Client: The target is a nucleotidyltransferase domain-containing protein, with this sequence: MEFWNDIAIEKSWKVLIGLRKEIDFILIGGWACYLLTHTIKSKDIDIIVDFEGLEKLRKKHPLKKTPFLKKYEALIEGISIEIYVPFYSVFAIPPEEIQKFSIQVEGFRIPEPEILLILKQQAELARKDSVKGQKDRVDIINLLMNSELI

The starting binder is: MSRYLKFFLRLMKALIKSGNKKRLKSILEISKSTLDYILSLLEAAKNSKAIRVFEKIDELIEKFEDIFVSDDEDEFEKKAKEIIEEFE

This is the structural model for those sequences.
Amino acid sequence: MEFWNDIAIEKSWKVLIGLRKEIDFILIGGWACYLLTHTIKSKDIDIIVDFEGLEKLRKKHPLKKTPFLKKYEALIEGISIEIYVPFYSVFAIPPEEIQKFSIQVEGFRIPEPEILLILKQQAELARKDSVKGQKDRVDIINLLMNSELI
Amino acid sequence: MSRYLKFFLRLMKALIKSGNKKRLKSILEISKSTLDYILSLLEAAKNSKAIRVFEKIDELIEKFEDIFVSDDEDEFEKKAKEIIEEFE
Repeated sequence: MEFWNDIAIEKSWKVLIGLRKEIDFILIGGWACYLLTHTIKSKDIDIIVDFEGLEKLRKKHPLKKTPFLKKYEALIEGISIEIYVPFYSVFAIPPEEIQKFSIQVEGFRIPEPEILLILKQQAELARKDSVKGQKDRVDIINLLMNSELI
Repeated sequence: MSRYLKFFLRLMKALIKSGNKKRLKSILEISKSTLDYILSLLEAAKNSKAIRVFEKIDELIEKFEDIFVSDDEDEFEKKAKEIIEEFE
């Protein structure tokens, strides 16, 4: 069980590095939290891409549109890629606003930590009775213990 | 002023300027809904500086709750700006 998670995490990171070479994106979710805290790594990849990046992805990977969730999905080497688009996807802080409040961390463009905290609070409220909700709560704790926020 | 409080006020000002009252309300509700357990975590960690920051966030949220009941958008915008200036 634990070593299968490590394999998925390692593959997810390799896929993420590959994506960085192909398109411009803002990294969110668990990997973005990891880059700020170096606590818990992620199996899933969550990104914000503009229309140009979405078009580049569509040319190389089958994309599944999920209209009621206002997102796209791809499966790359068995890794789930959740794709959010400015002016289409819906967050408490809209993706087009998130673009204005981003920073560079370890070669990735991510939202400022304050935005990640709000997005994780939203995710935790929506999922709190699940394994993913518990993981959101741990990510919130780890972001808060980062002294740079305070 | 802490980094988080500065960002929070900057975000709120941007949403007020754009007339995005719904999203401002949603962000405040999300923050309020998680506030109790955030404060309990910070108390356990004995982080008094962080506790003061989130206590200010709580005060800010309470003041905004008082003005969200208004249907007058000009009155709301005026009062919202006054609240933000109080915390800046």

Consultant: All the structures and binding outcomes here are computed predictions, not laboratory measurements.

Client: Is Ser33Ala predicted to be an improvement or a regression over the starting design?

Consultant: Neither; it performs on par. Ser33, in the binder's second helix, rests against the target's Leu125, and alanine does the same. The hydroxyl seems dispensable, and the starting design remains the incumbent.

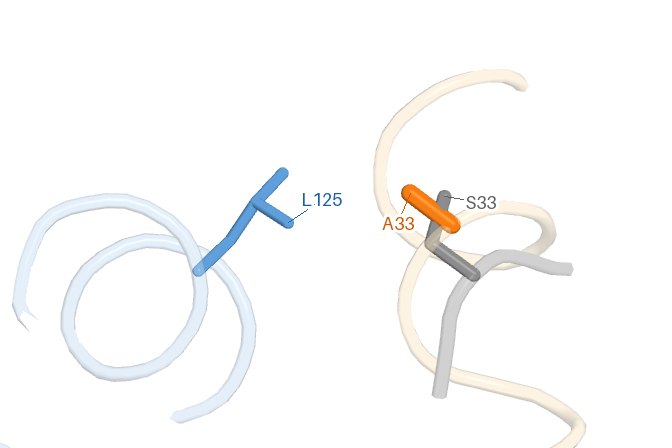
Ser33Ala beside the target's Leu125, with the old side chain gray, the new one orange and target residues blue. Dashes in these pictures mark polar contacts in a single prediction; the text counts only contacts that most of the models share.

Client: What would you expect from Phe7Leu?

Consultant: Roughly unchanged binding. Phe7, in the first helix, touches the target's Phe101, Glu114 and Ile115, whereas leucine meets Glu112 and Glu114. The binder's Arg3 loses its salt bridge to Glu114, but its Leu11, Leu15 and Ile27 gain nonpolar contacts, which may compensate.

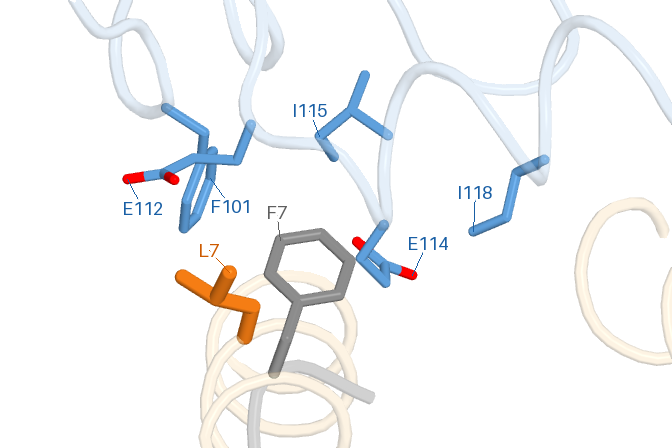
Phe7Leu with the target's Phe101, Glu112, Glu114, Ile115 and Ile118.

Client: Is the Arg10Lys variant predicted to bind more strongly?

Consultant: No, it appears comparable. Either side chain lies against the target's Phe101 from the first helix. Both are long and positively charged, which probably makes them interchangeable here.

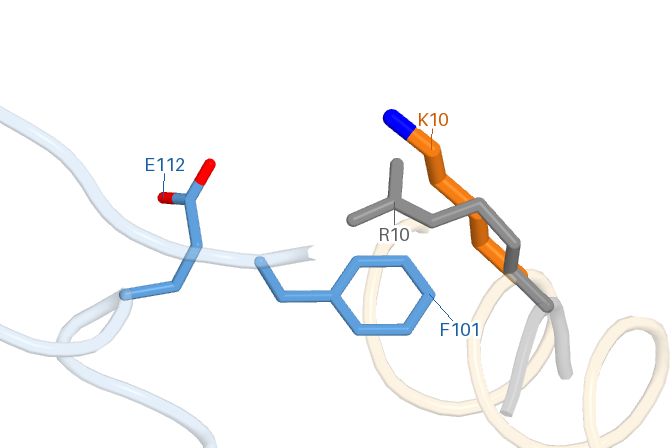
Arg10Lys with the target's Phe101 and Glu112.

Client: Does Ser31Asp compromise predicted binding?

Consultant: Yes, severely. Ser31, in the second helix, only grazes the target's Gln121, and the variant has no reliable docked arrangement. A carboxylate may be hard to accommodate at the edge of the interface, and aspartate favors helices poorly, but there are no new contacts to confirm either idea.

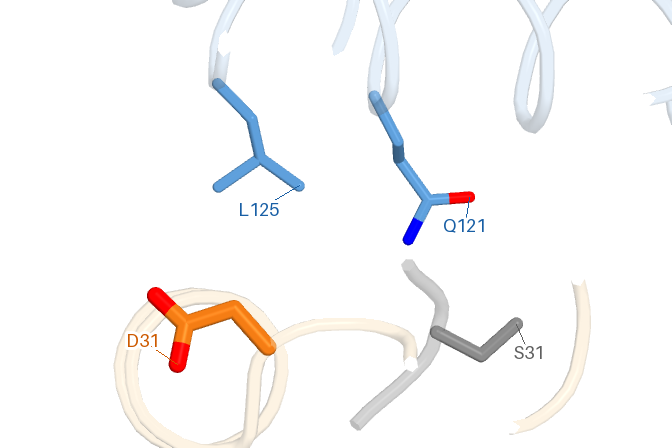
Ser31Asp laid onto the earlier design's pose, with the target's Gln121 and Leu125.

Client: Is Ala50Met an improvement or a regression in the predictions?

Consultant: Neither; it is level with the incumbent. Methionine touches the target's Ile150 from the third helix, just as alanine does. The longer side chain finds no new partner, while the binder's Lys49 leaves Ile150 and its Tyr4 loses a backbone hydrogen bond to the target's Leu149.

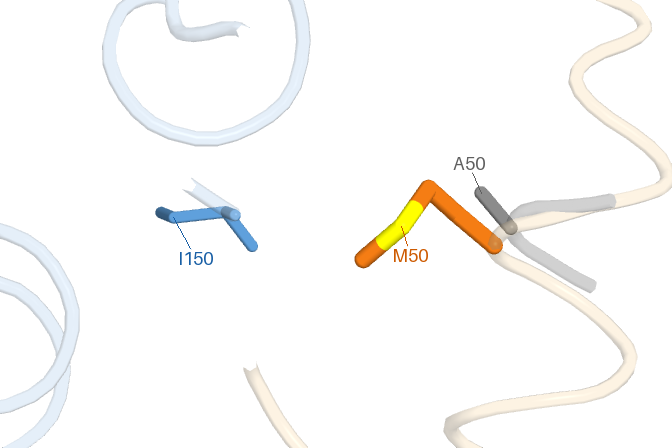
Ala50Met with the target's Ile150.

Client: What would you expect if Arg3Tyr were applied?

Consultant: Weaker binding, likely. Arg3, in the first helix, lies along the target's Pro113, Glu114 and Leu149 and forms a salt bridge with Glu114. With tyrosine, the binder cannot be placed with confidence. A rigid, neutral ring is presumably a poor substitute for a flexible, positive chain beside this acidic patch.

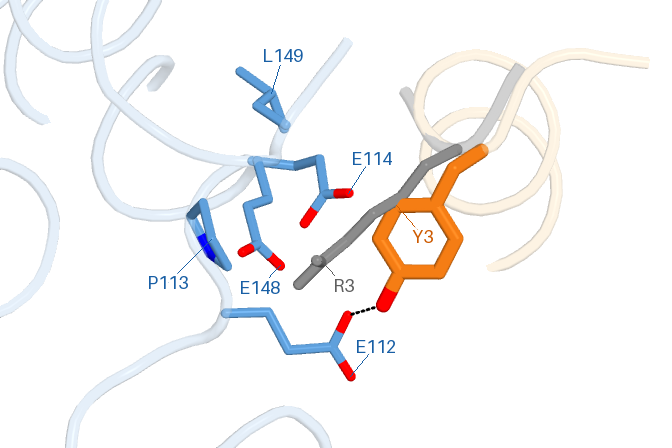
Arg3Tyr with the target's Glu112, Pro113, Glu114, Glu148 and Leu149.

Client: Is Ser33Lys predicted to strengthen binding?

Consultant: No, it looks comparable. Lysine keeps the contact with the target's Leu125 and finds no partner for its charge. Since serine, alanine and lysine all serve, this position seems undemanding. The starting design is still the incumbent.

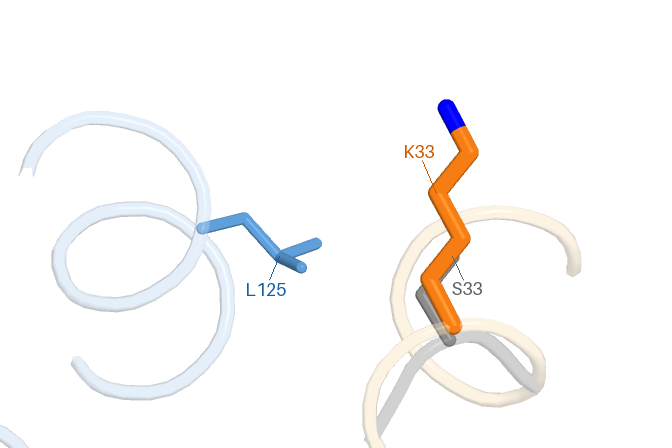
Ser33Lys with the target's Leu125.

Client: Does Ser26Trp compromise binding relative to the incumbent?

Consultant: No, it is a large predicted improvement. Ser26, in the second helix, has no lasting contact with the target, while tryptophan reaches the target's loop at Val90, Phe91 and Ala92. Covering that nonpolar surface with a broad ring probably explains the gain. The binder's Arg23 also gains a hydrogen bond to the backbone of Ala92, and its Phe7 trades the target's Phe101 for Ile118. This variant becomes the incumbent, so Trp26 is carried forward.

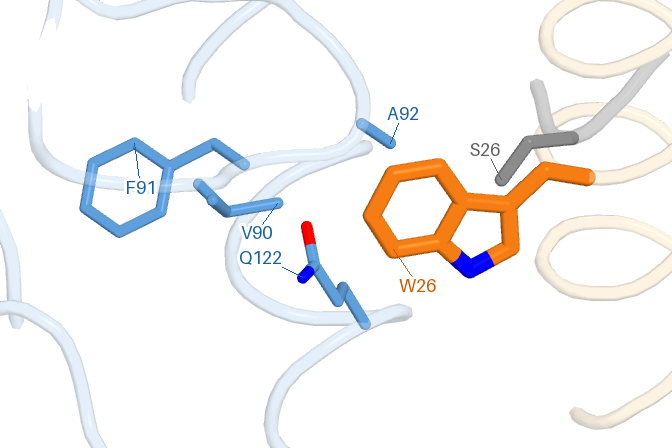
Ser26Trp with the target's Val90, Phe91, Ala92 and Gln122.

Client: Is Phe7Lys an improvement or a regression over that incumbent?

Consultant: A predicted regression. Phe7 now sits against the target's Glu114, Ile115 and Ile118. Lysine keeps Glu114 and forms a salt bridge with Glu112, but leaves both isoleucines. The binder's Arg3 also slips from the target's Pro113 and Glu114 and pairs with Glu148. Since leucine was tolerated in the starting design, I infer that this position prefers a nonpolar side chain without strictly needing a ring.

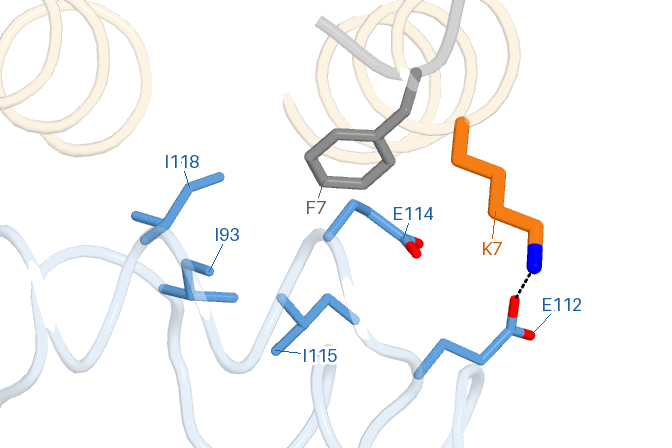
Phe7Lys with the target's Ile93, Glu112, Glu114, Ile115 and Ile118.

Client: What would you expect from Leu42Val?

Consultant: Much weaker binding, likely. Leu42, in the second helix, just brushes the target's Met145, and valine is similarly faint against Leu144 and Met145. Yet the binder shifts on the target, losing contacts from its Ser2, Arg3 and Phe7 while its Arg10 and Arg23 form new salt bridges. The light contacts at position 42 do not explain so large an effect.

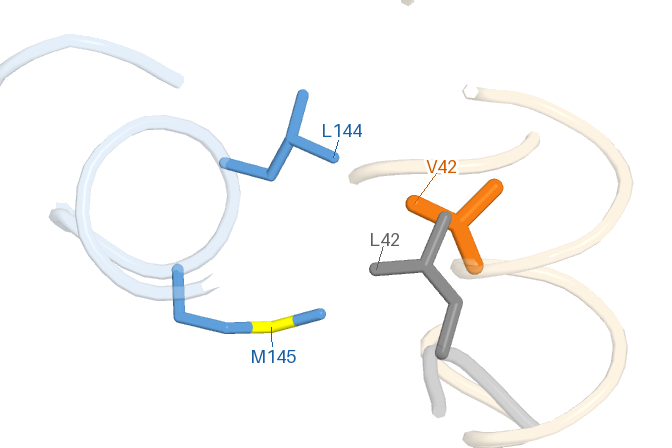
Leu42Val with the target's Leu144 and Met145.

Client: Is the Arg23Leu variant predicted to bind more strongly?

Consultant: No, it appears to bind far more weakly. Arg23, in the second helix, hydrogen bonds to the backbone of the target's Phe91 and Ala92 and leans on Pro94. Leucine retains only Pro94, and the binder's Ile27 also loses Ala92. Exposed loop backbone offers carbonyls that arginine can satisfy and leucine cannot, which probably accounts for the loss.

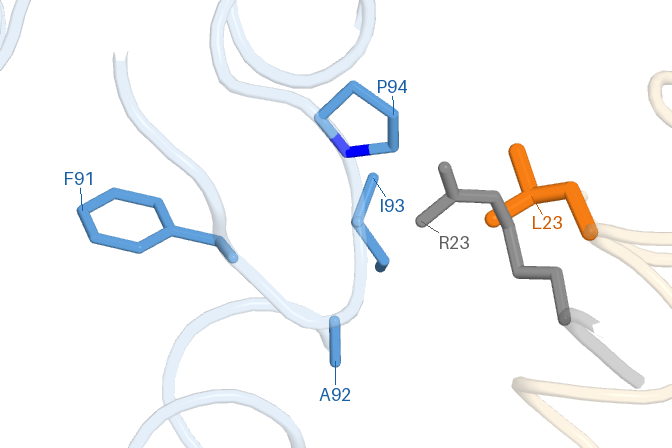
Arg23Leu with the target's Phe91, Ala92, Ile93 and Pro94.

Client: Does Phe7Arg compromise predicted binding?

Consultant: Yes, it does. Arginine forms salt bridges with the target's Glu112 and Glu114 but abandons Ile115 and Ile118, and the binder's Arg3 is diverted to the target's Glu148. This echoes lysine: new charge pairs apparently do not repay the lost nonpolar contact and the disturbance nearby.

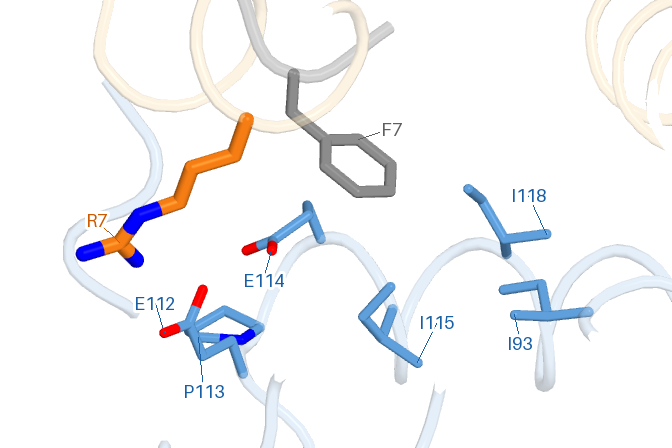
Phe7Arg with the target's Ile93, Glu112, Pro113, Glu114, Ile115 and Ile118.

Client: Is Arg3Ala predicted to be an improvement or a regression?

Consultant: A large regression. Alanine preserves the backbone hydrogen bond to the target's Leu149, but loses the side-chain contacts with Pro113, Glu114 and Leu149, along with the salt bridge. Taken with tyrosine, this suggests that arginine's reach and charge together suit the site. The salt bridge alone may not be decisive, since Phe7Leu loses it at no apparent net cost.

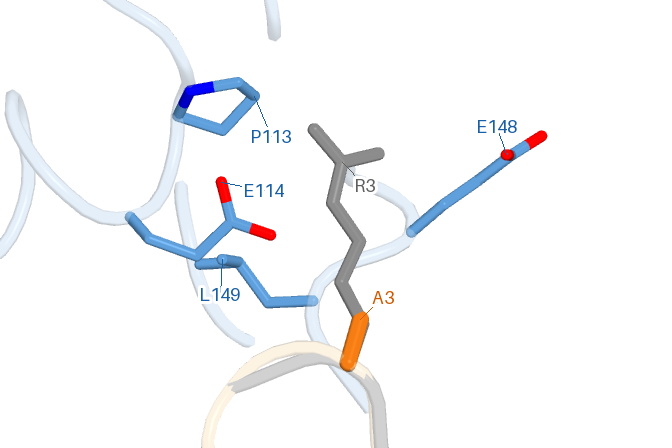
Arg3Ala with the target's Pro113, Glu114, Glu148 and Leu149.

Client: What would you expect if Ala45Ile were applied?

Consultant: Expect far weaker binding, probably. Both residues touch the target's Met145 from the second helix, but with isoleucine the binder repositions. Its Tyr4 finds new contacts, while its Arg3 loses the target's Glu114 and its Ser2 loses Ile150. The branched side chain may be too bulky for a spot where alanine allows a close approach.

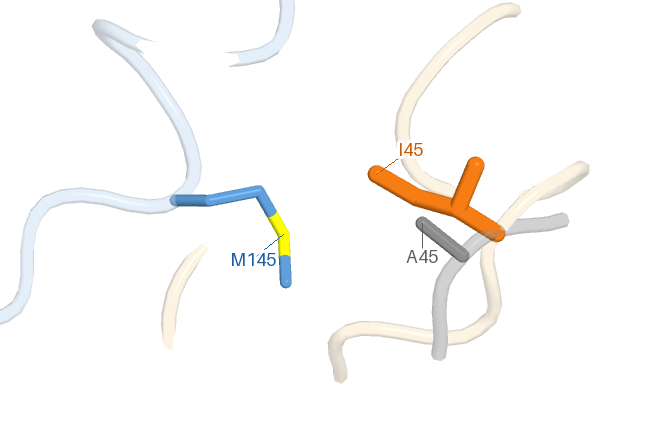
Ala45Ile with the target's Met145, the old binder laid onto the new pose.

Client: Is Phe54Trp predicted to bind the target more strongly?

Consultant: No, it appears weaker. Phe54, in the third helix, meets the target's Leu144, and tryptophan keeps that contact while adding Leu117. The contacts do not account for the decline, though the larger ring might fit awkwardly.

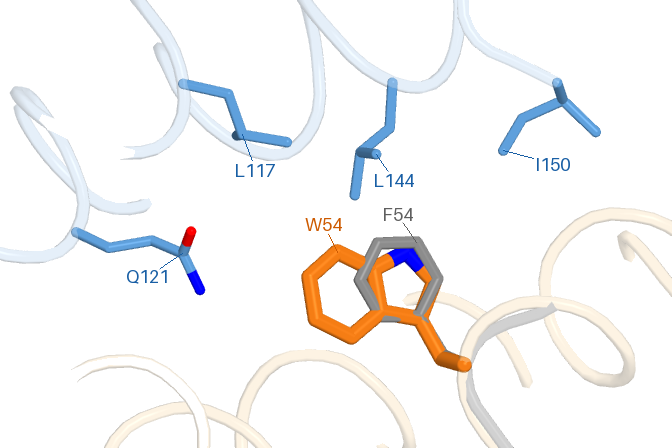
Phe54Trp with the target's Leu117, Gln121, Leu144 and Ile150.

Client: Does Leu42Pro compromise binding relative to the incumbent?

Consultant: No, it is predicted to match it. Proline gives up leucine's faint touch on the target's Met145. The binder's Ser33, Ile38 and Ala50 lose contacts, while its Tyr4 gains the target's Ile118 and a hydrogen bond to Gln121, and its Phe7 gains Ile93. These may balance, but proline usually disrupts helices, and why it is tolerated when valine is not remains unexplained. The Ser26Trp variant stays the incumbent.

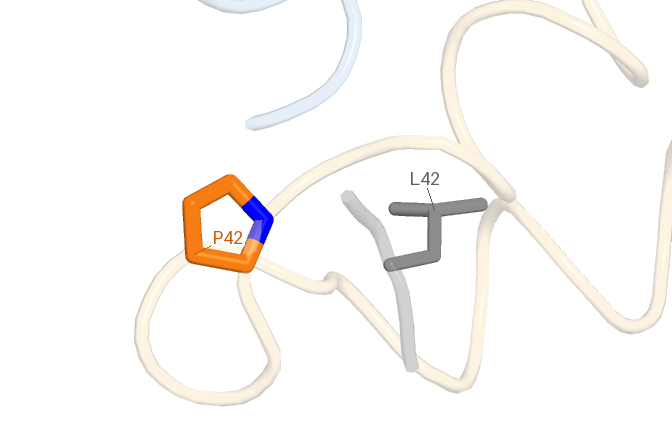
Leu42Pro, with the old binder laid onto the new pose and no target residue close enough to draw.

Client: Is Tyr37Trp an improvement or a regression?

Consultant: A predicted improvement. Tyr37, in the second helix, lies against the target's Arg137 and hydrogen bonds to its backbone. Tryptophan stays against Arg137, hydrogen bonds to Glu124 instead, and adds contact with Glu124, Ile140 and Ile141. Its larger ring and NH donor seem well suited to a site that mixes nonpolar surface with an acidic group. This variant becomes the incumbent.

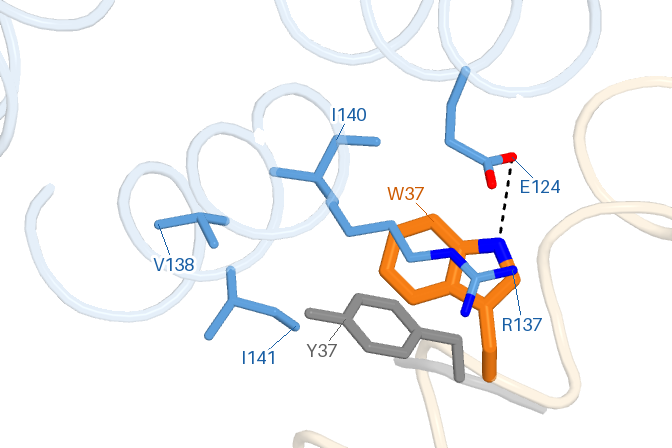
Tyr37Trp with the target's Glu124, Arg137, Val138, Ile140 and Ile141.

Client: Which design is best overall?

Consultant: The one carrying Ser26Trp and Tyr37Trp, which has a confidently modelled interface and is predicted to bind far better than the start: MSRYLKFFLRLMKALIKSGNKKRLKWILEISKSTLDWILSLLEAAKNSKAIRVFEKIDELIEKFEDIFVSDDEDEFEKKAKEIIEEFE

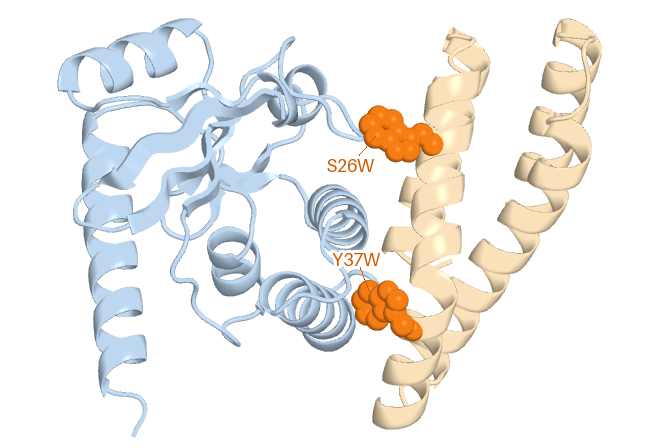
The whole final complex, with the target pale blue, the binder pale orange and the side chains that differ from the start as orange spheres.

Client: What does this target want from a binder?

Consultant: The predictions favor large aromatics where there is uncovered surface to reach: Trp26 over the target's Val90 to Ala92, and Trp37 among its Glu124, Arg137, Ile140 and Ile141. They favor Arg23 for bonding to the target's loop backbone, Arg3 along its Pro113, Glu114 and Leu149, and a nonpolar residue at binder position 7, facing its Ile115 and Ile118. The binder's Ile30, Thr34, Ile38 and Leu41 also line the interface, though no variant tests them.

Binder positions 10, 33 and 50 tolerate the substitutions tried without gaining from them. The predictions argue against replacing Arg3 or Arg23 with uncharged residues, and against positive charge at position 7, aspartate at 31, valine at 42, and extra bulk at 45 or 54. An added contact or salt bridge is not enough by itself: the favored mutations extend the interface while leaving its anchors in place.